# Fitting a helical minibinder to a PilZ domain-containing protein

A loop histidine stood at one edge of the binding site on the target, a bacterial PilZ domain-containing protein, and both helices of a 78-residue minibinder reached it. All structures and binding outcomes described here were computed from predicted complexes rather than measured.

Target sequence: MDKKRIAKRITAGYKAEITYEGITYHGVVENLSETGASITLVIQEKERDFIPGKALKLKFEIQPGETLDLNCTIKWSTKLPPHGLINGIGVVIIDPPWKESSNFL

Starting binder sequence: SKQEEIAYLRRRIAGAERKMDVVAGQIHAVNRKIAATPKGSKADRALRRELDALVISYTDHFAVLVASRNRLTEVLNQ

Computed backbone of the complex, before any changes:
Amino acid sequence: MDKKRIAKRITAGYKAEITYEGITYHGVVENLSETGASITLVIQEKERDFIPGKALKLKFEIQPGETLDLNCTIKWSTKLPPHGLINGIGVVIIDPPWKESSNFL
Amino acid sequence: SKQEEIAYLRRRIAGAERKMDVVAGQIHAVNRKIAATPKGSKADRALRRELDALVISYTDHFAVLVASRNRLTEVLNQ
């Protein structure tokens, strides 16, 4: 997959499921690079701190019938306005499948 | 045209924001009811199903907002 295809799909804002410490959240992938992602997730109850260095699973459908399931490490997290329902999270993607499939066997 | 697409995207963003405001109010109201309801009761389980449906709706509108903002940025940079 080339840079243009990845950038085009990610800039469209994909609905996602985010799993952190046994809890699954609904959210959106706002952008995706070869090594990282910016996501936003919706918090509905007791808030957990999303601690840098901790693991996070990110699952979304990049096109119909094609689901990505990514293992990530949290780099940063911040609360977003206006409803107190949203956290923005930056992650590093561990062993991204497009790197392995495109050039590294 | 470019101007027509910009106007459409701005309306779509504003619409998604208004819908998110409405659903956020509904989420907060359901959360207040959950706080006043015995944990594990029939009523609690029904409220949590309602909450999940509202969170999905909120997330759907938010995805529209993000996609529309991203497209608008792209068009403005053409």

The binder's first helix met the target loop carrying His83 and Leu85. Its second helix crossed the target's strands, setting Val55, Tyr58, Phe62 and Val66 against a surface that included target Val28, Thr40, Val42 and Ile86. Each variant was made from the current lead, the best design up to that point.

## Along the second helix

The first variant had proline in place of Gly25 and glutamine in place of Ala63, and it was expected to be a stronger binder. Position 25 had no steady target contact before or after. Alanine had rested against target Lys15; the longer glutamine kept that contact, reached Val28 and hydrogen-bonded to the backbone of Gly13. That reach may have helped, but its effect could not be separated from the proline's. Both edits were carried forward.

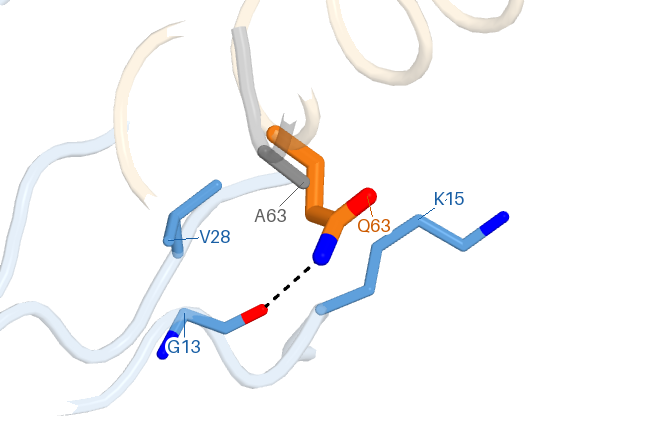
Glutamine (orange) in place of Ala63 (gray), with target Gly13, Lys15 and Val28 in blue. In every panel, a dashed line is a polar contact in that particular model; some don't hold up in repeat predictions, and the text doesn't count them.

Phenylalanine in place of Leu51, with glutamate in place of Asp60, was expected to give a weaker binder than the current lead. Leucine had only grazed target Gln44, whereas the ring lay against Gln44 and Glu45, and position 60 kept its salt bridge to Lys15. Binder Asn31 gained contact with target Glu45, but Val55 lost Gln44 and Asn70 lost a hydrogen bond to the target's Glu30 backbone, suggesting a shifted fit.

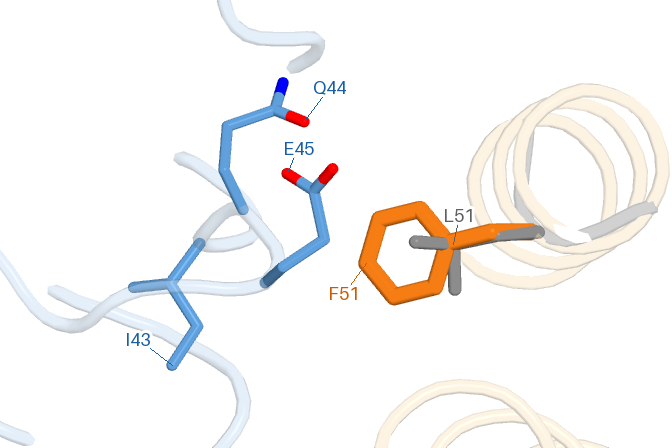
Phenylalanine in place of Leu51, beside target Ile43, Gln44 and Glu45.

With leucine in place of Val55 and serine in place of Tyr58, the design was expected to be a far weaker binder. Valine had contacted target His26, Val42 and Gln44, while tyrosine had nestled among Val42, His83, Leu85 and Ile86 and hydrogen-bonded to His83. The variant could not be placed reliably on the target, so its contacts were unknown. Losing the ring was a plausible cause, though the bulkier leucine could have contributed.

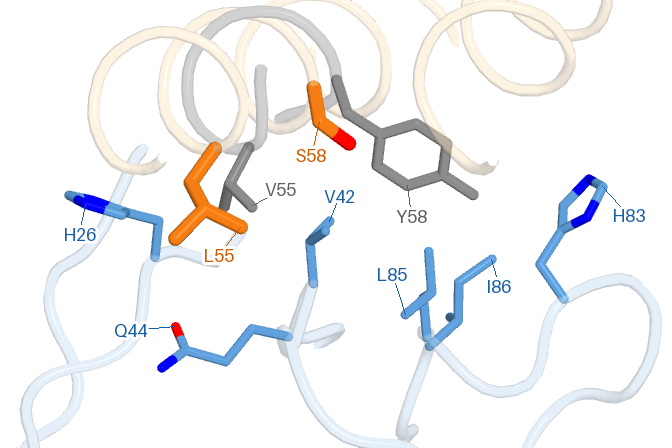
Serine in place of Tyr58 and leucine in place of Val55, with target His26, Val42, Gln44, His83, Leu85 and Ile86.

## The histidine loop and the neighboring strands

A variant carrying lysine in place of Asp21 and glutamate in place of Asp52 was expected to bind about as well as the current lead. Position 21 gave up its hydrogen bond to target His83, while position 52 turned a glancing contact with target His26 into a hydrogen bond. Binder Asn70 lost its backbone bond to target Glu30. These polar changes either offset one another or mattered little, and neither edit was kept.

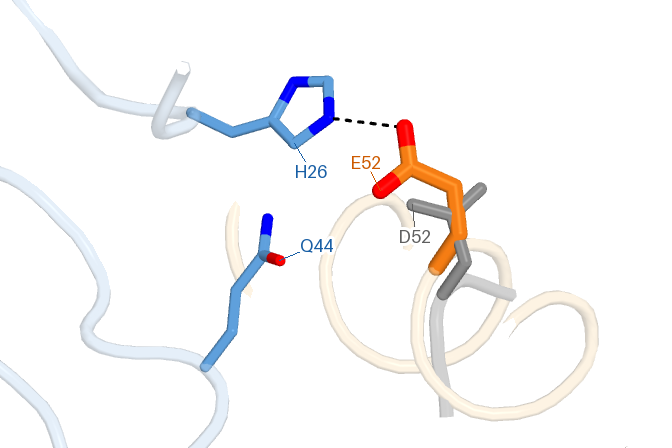
Glutamate in place of Asp52, near target His26 and Gln44.

Arginine in place of Met20 and tyrosine in place of Phe62 left expected binding essentially unchanged. Arginine lay against target Pro82 and His83, where methionine had only brushed the loop. Tyrosine preserved the ring's contacts with target Val28, Thr40 and Ile86 and added a hydrogen bond to Glu30, while binder Tyr58 lost its packing against target His83. The added contacts brought no net gain, and the current lead stood.

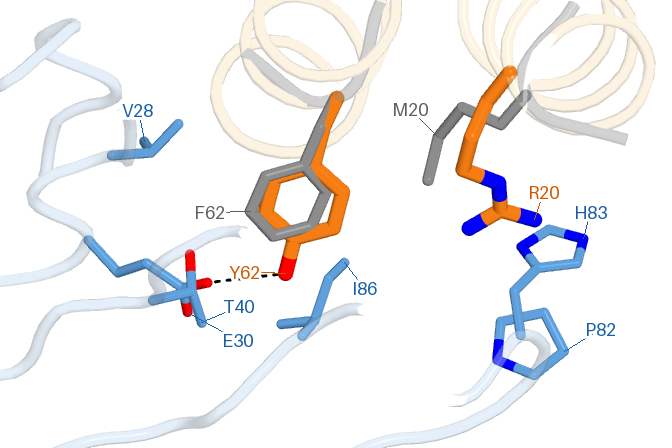
Tyrosine in place of Phe62 and arginine in place of Met20, with target Val28, Glu30, Thr40, Pro82, His83 and Ile86.

Threonine in place of Ile27, together with valine in place of Asp52, was expected to make a weaker binder. Threonine still touched target Leu85, but offered it a smaller, more polar surface than isoleucine had. Valine lost the aspartate's faint contacts with target His26 and Gln44. Poorer hydrophobic cover for Leu85 was a reasonable inference, although neither edit was tested alone.

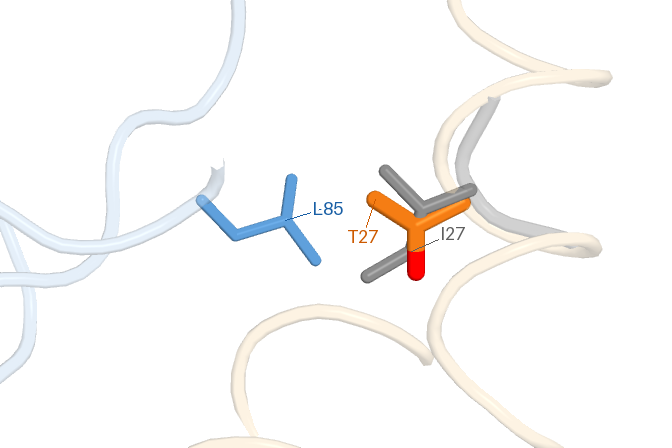
Threonine in place of Ile27, beside target Leu85.

## Around target Gly13, Lys15 and Val28

The variant with serine in place of Val55 and valine in place of Gln63 was expected to be a much weaker binder. Serine scarcely reached target His26, Val42 and Gln44, which Val55 had covered. Position 63 retained target Lys15 but lost Val28 and the bond to Gly13. Binder Asp52 gained a hydrogen bond to target His26, while Asn70 lost its bond to target Glu30. Lost packing at 55 and an awkward branched side chain at 63 were both possible causes.

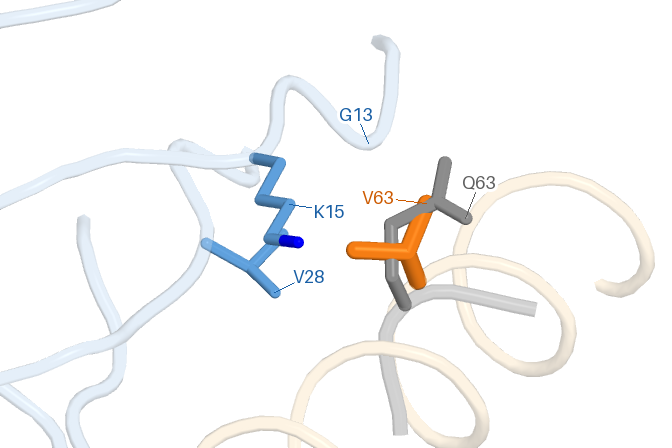
Valine in place of Gln63, with target Gly13, Lys15 and Val28.

Leucine in place of Phe62 and glycine in place of Ala67 produced what was expected to be a stronger binder. Leucine held target Val28 and Thr40 but no longer reached Ile86, and position 67 had no steady contact in either form. Binder Glu74 gained a hydrogen bond to target Thr11, while Gln63 lost contact with target Val28. The smaller side chains may have let the helix settle differently. Both edits entered the current lead.

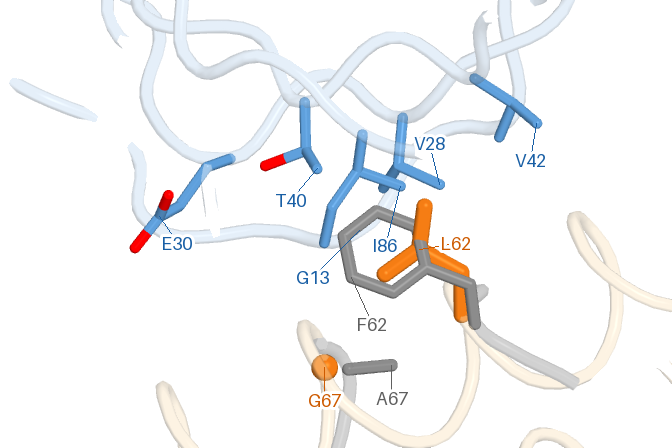
Leucine in place of Phe62 and glycine in place of Ala67, with target Gly13, Val28, Glu30, Thr40, Val42 and Ile86.

With glycine in place of Asp60 and glutamate in place of Gln63, a weaker binder was expected. The salt bridge to target Lys15 disappeared, and glutamate only skimmed Gly13, Lys15 and Val28. Unlike glutamine, a charged glutamate side chain cannot donate a hydrogen bond, which may explain the lost link to the Gly13 backbone. Glycine could also have loosened the helix.

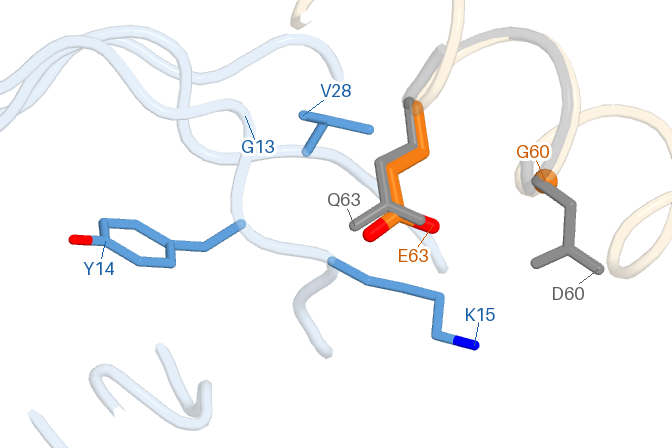
Glutamate in place of Gln63 and glycine in place of Asp60, near target Gly13, Tyr14, Lys15 and Val28.

Alanine in place of both Asp21 and Gln63 was expected to yield a comparable binder. The hydrogen bonds from these positions to target His83 and Gly13 were lost, as was binder Tyr58's packing against His83, but Ala63 sat against target Lys15 and Val28. Neither bond appeared essential in this setting, and the current lead was retained.

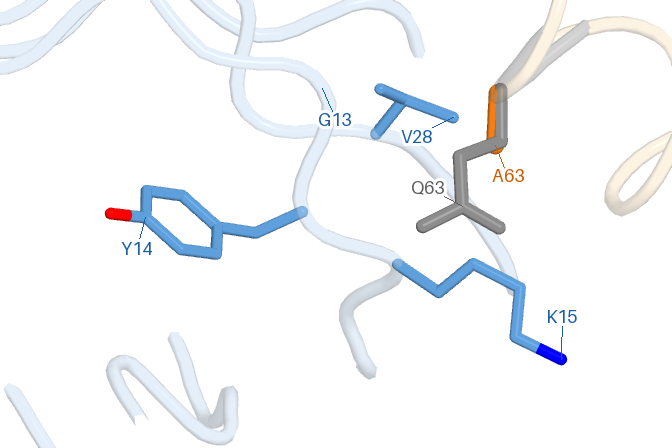
Alanine in place of Gln63, with target Gly13, Tyr14, Lys15 and Val28.

Arginine in place of Ala7, paired with alanine in place of Gln63, made no appreciable difference to expected binding and was not adopted. Position 7 had no steady target contact either way, so this was a cleaner test of position 63. Alanine again exchanged the bond to target Gly13 for contact with Val28. Its adequacy here cautioned against crediting the first variant's gain to glutamine alone.

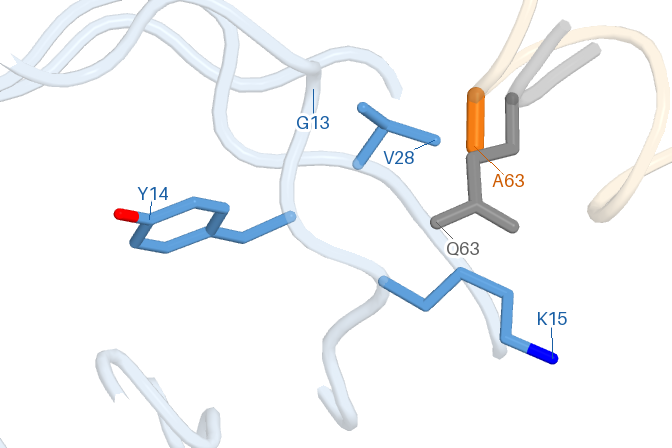
Target Gly13, Tyr14, Lys15 and Val28 around alanine in place of binder Gln63.

## The first helix beside target His83

A variant with glycine in place of Ser1 and alanine in place of Asp21 was expected to be neither a stronger nor a weaker binder. Position 1 made no lasting target contact in either form, and alanine reduced the hydrogen bond with target His83 to a faint touch. This nearly isolated the Asp21 bond and suggested that it was worth little, perhaps because water could satisfy the same groups.

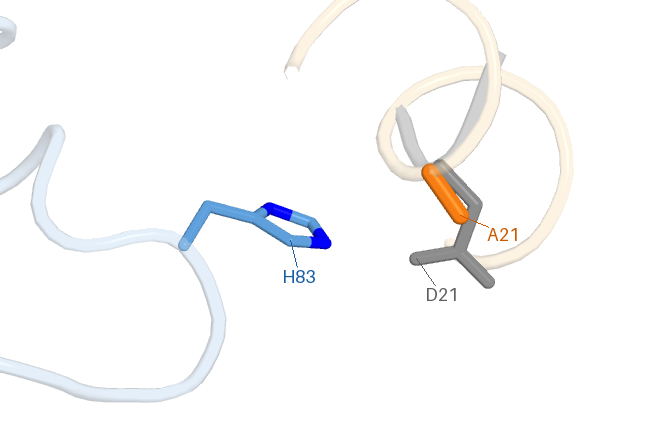
Alanine in place of Asp21, beside target His83.

Glutamine in place of Met20 and serine in place of Asp21 left predicted binding about level. Position 20 remained at the fringe of target His83, serine did not reproduce the aspartate's hydrogen bond, and binder Tyr58 lost its packing against that histidine. This stretch of the first helix seemed tolerant of varied chemistry. The current lead stayed as it was.

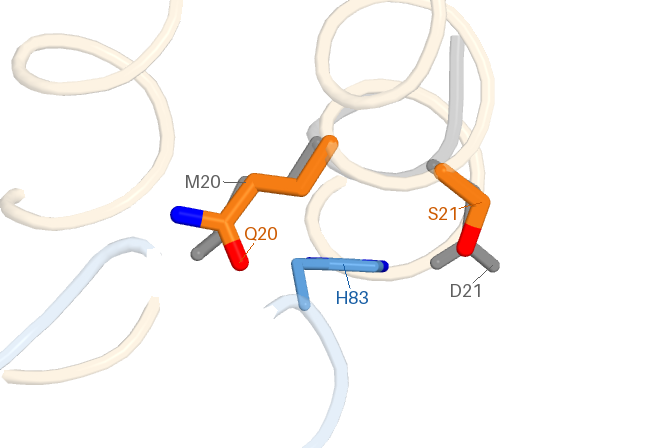
Serine in place of Asp21 and glutamine in place of Met20, near target His83.

## Target His26 and the flanks of the site

Tyrosine in place of Asp52 with glutamate in place of Asp60 was expected to give a binder of similar strength. In the current lead, Asp52 hydrogen-bonded to target His26 and Asp60 paired with target Lys15; both interactions faded to marginal contacts. Binder Val55 lost target His26 and Val42, and binder Glu74 lost its bond to Thr11. Target Glu45 may have compensated, gaining contact with binder Asn31 and a salt bridge with binder Arg48. Neither edit was kept.

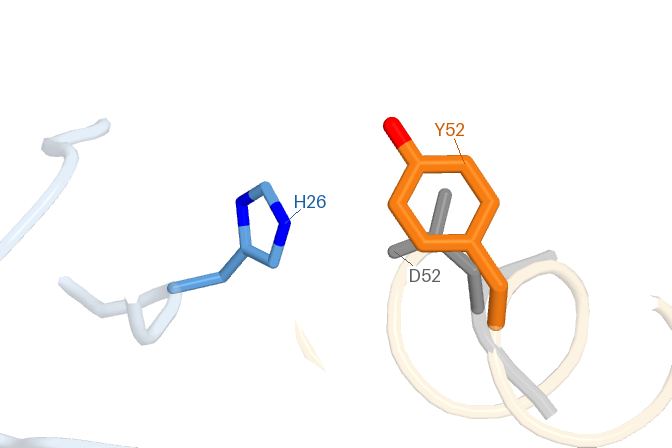
Tyrosine in place of Asp52, beside target His26.

With phenylalanine in place of His28 and proline in place of Ile56, the variant was expected to be a far weaker binder. Phenylalanine lay against target His83 and Leu85 but could not make the histidine's hydrogen bond to the His83 backbone. Proline lost the isoleucine's contact with target His26 and, lacking a backbone amide hydrogen, may have distorted the second helix within the interface. Either edit could have accounted for the drop.

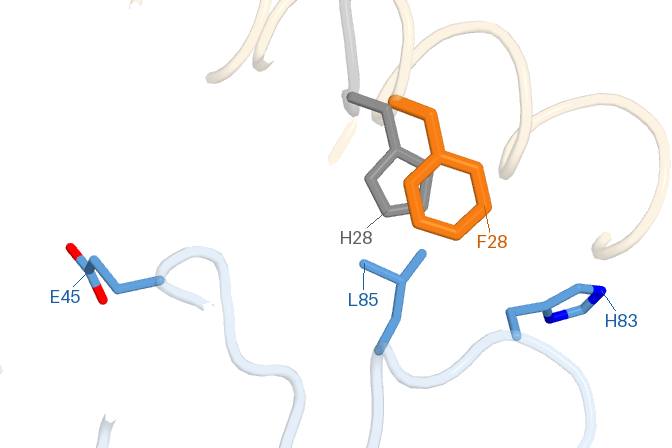
Phenylalanine in place of His28, with target Glu45, His83 and Leu85.

Threonine in place of Asp52 and glutamate in place of Asp60 were expected to leave binding much the same, and were not carried forward. Threonine lost the hydrogen bond to target His26, while glutamate maintained the salt bridge to Lys15. The His26 bond therefore looked dispensable. Tolerance of Glu60 also pointed toward Phe51 as the liability in the second variant, although the lead had changed since then.

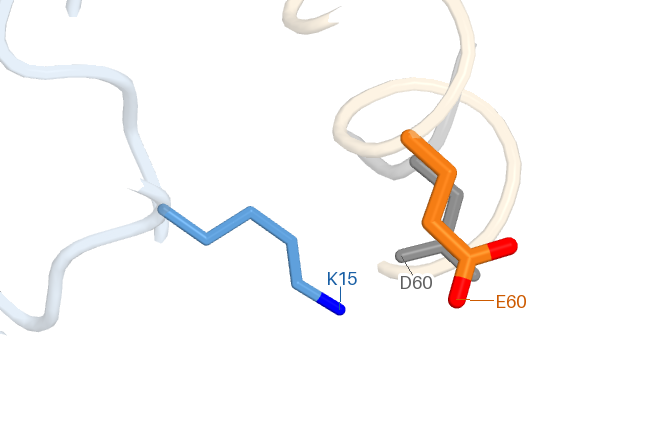
Glutamate in place of Asp60, near target Lys15.

## The target backbone at Gly13 and His83

Tyrosine in place of both Gln63 and Val66 was expected to make a weaker binder. Tyr63 spread over target Gly13, Tyr14 and Lys15 without the glutamine's backbone bond. Tyr66 kept the valine's contacts with target Val28 and Glu30, added Thr40 and hydrogen-bonded to Glu30 and Thr40. These richer contacts did not explain the decline, though the large rings might have hindered close seating of the helix.

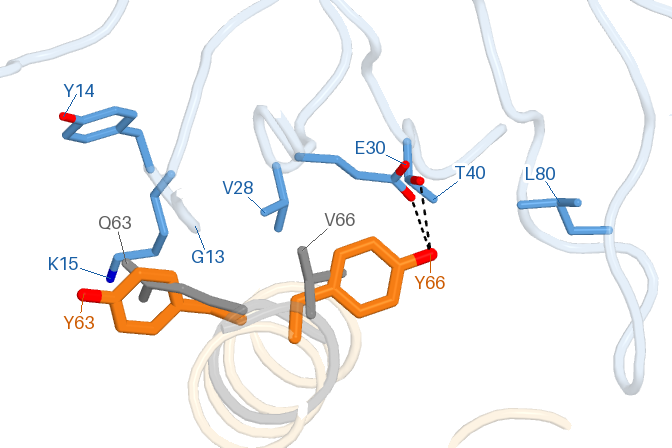
Tyrosine in place of Val66 and Gln63, with target Gly13, Tyr14, Lys15, Val28, Glu30 and Thr40.

For methionine in place of Ala24 and aspartate in place of His28, the expectation was a much weaker binder. Methionine extended the alanine's contact with target His83 to Leu85 and Ile86. Aspartate, however, lost the bond to the His83 backbone and hardly reached Leu85. Binder Asp21 and Tyr58 also lost their hydrogen bonds to target His83, and Tyr58 its packing there. Crowding at 24, a short charged side chain at 28, or both may have disrupted the fit around the loop.

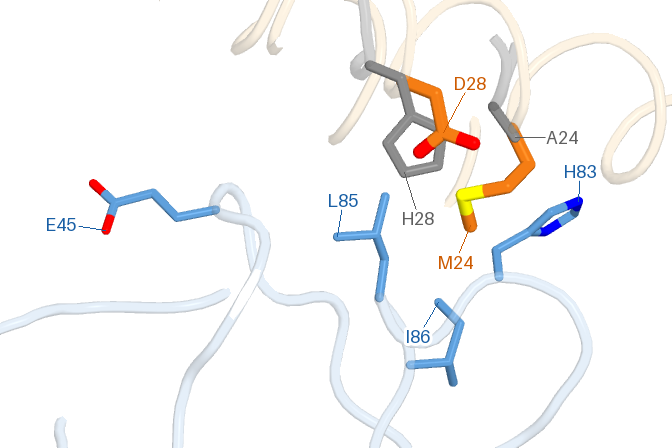
Methionine in place of Ala24 and aspartate in place of His28, with target Glu45, His83, Leu85 and Ile86.

## The whole interface

The best design was the eighth variant, with proline in place of Gly25, leucine in place of Phe62, glutamine in place of Ala63 and glycine in place of Ala67. It was expected to be a far stronger binder than the starting design, and its interface was predicted with confidence.

Final binder sequence: SKQEEIAYLRRRIAGAERKMDVVAPQIHAVNRKIAATPKGSKADRALRRELDALVISYTDHLQVLVGSRNRLTEVLNQ

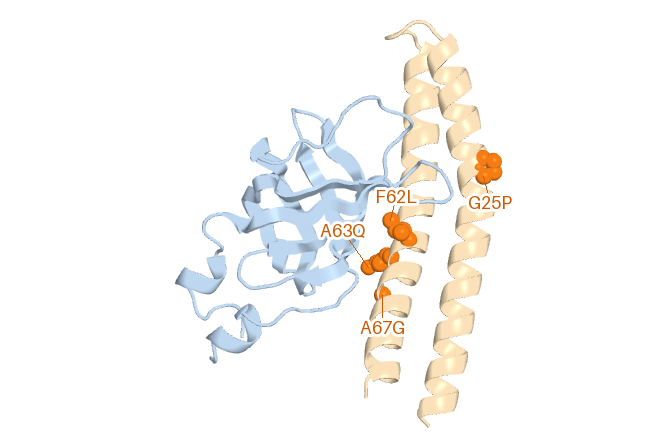
The final complex, with the target pale blue, the binder pale orange and side chains that differ from the start as orange spheres.

The predictions favored a binder that enclosed the target's His83 loop and covered the neighboring strands with nonpolar side chains. The interface appeared to rest on an aromatic Tyr58 between loop and strands, a compact Val55 over target Val42, a hydrophobic Ile27 against target Leu85, and His28 bonded to the loop backbone. Because edits came in pairs, these assignments remained inferences.

Farther along the second helix, the predictions favored modest bulk: leucine at 62 together with glycine at 67, glutamine or alanine at 63, and valine at 66. Either acidic residue could serve at 60, opposite target Lys15, while the hydrogen bonds from binder positions 21 and 52 seemed optional.

The disfavored variants put small polar residues at 27, 55 or 58, replaced His28, introduced proline at 56, combined glycine at 60 with glutamate at 63, or added large rings at 51 or at 63 and 66. Extra contacts alone did not reliably improve predicted binding, and preserving the fit of both helices appeared to matter more.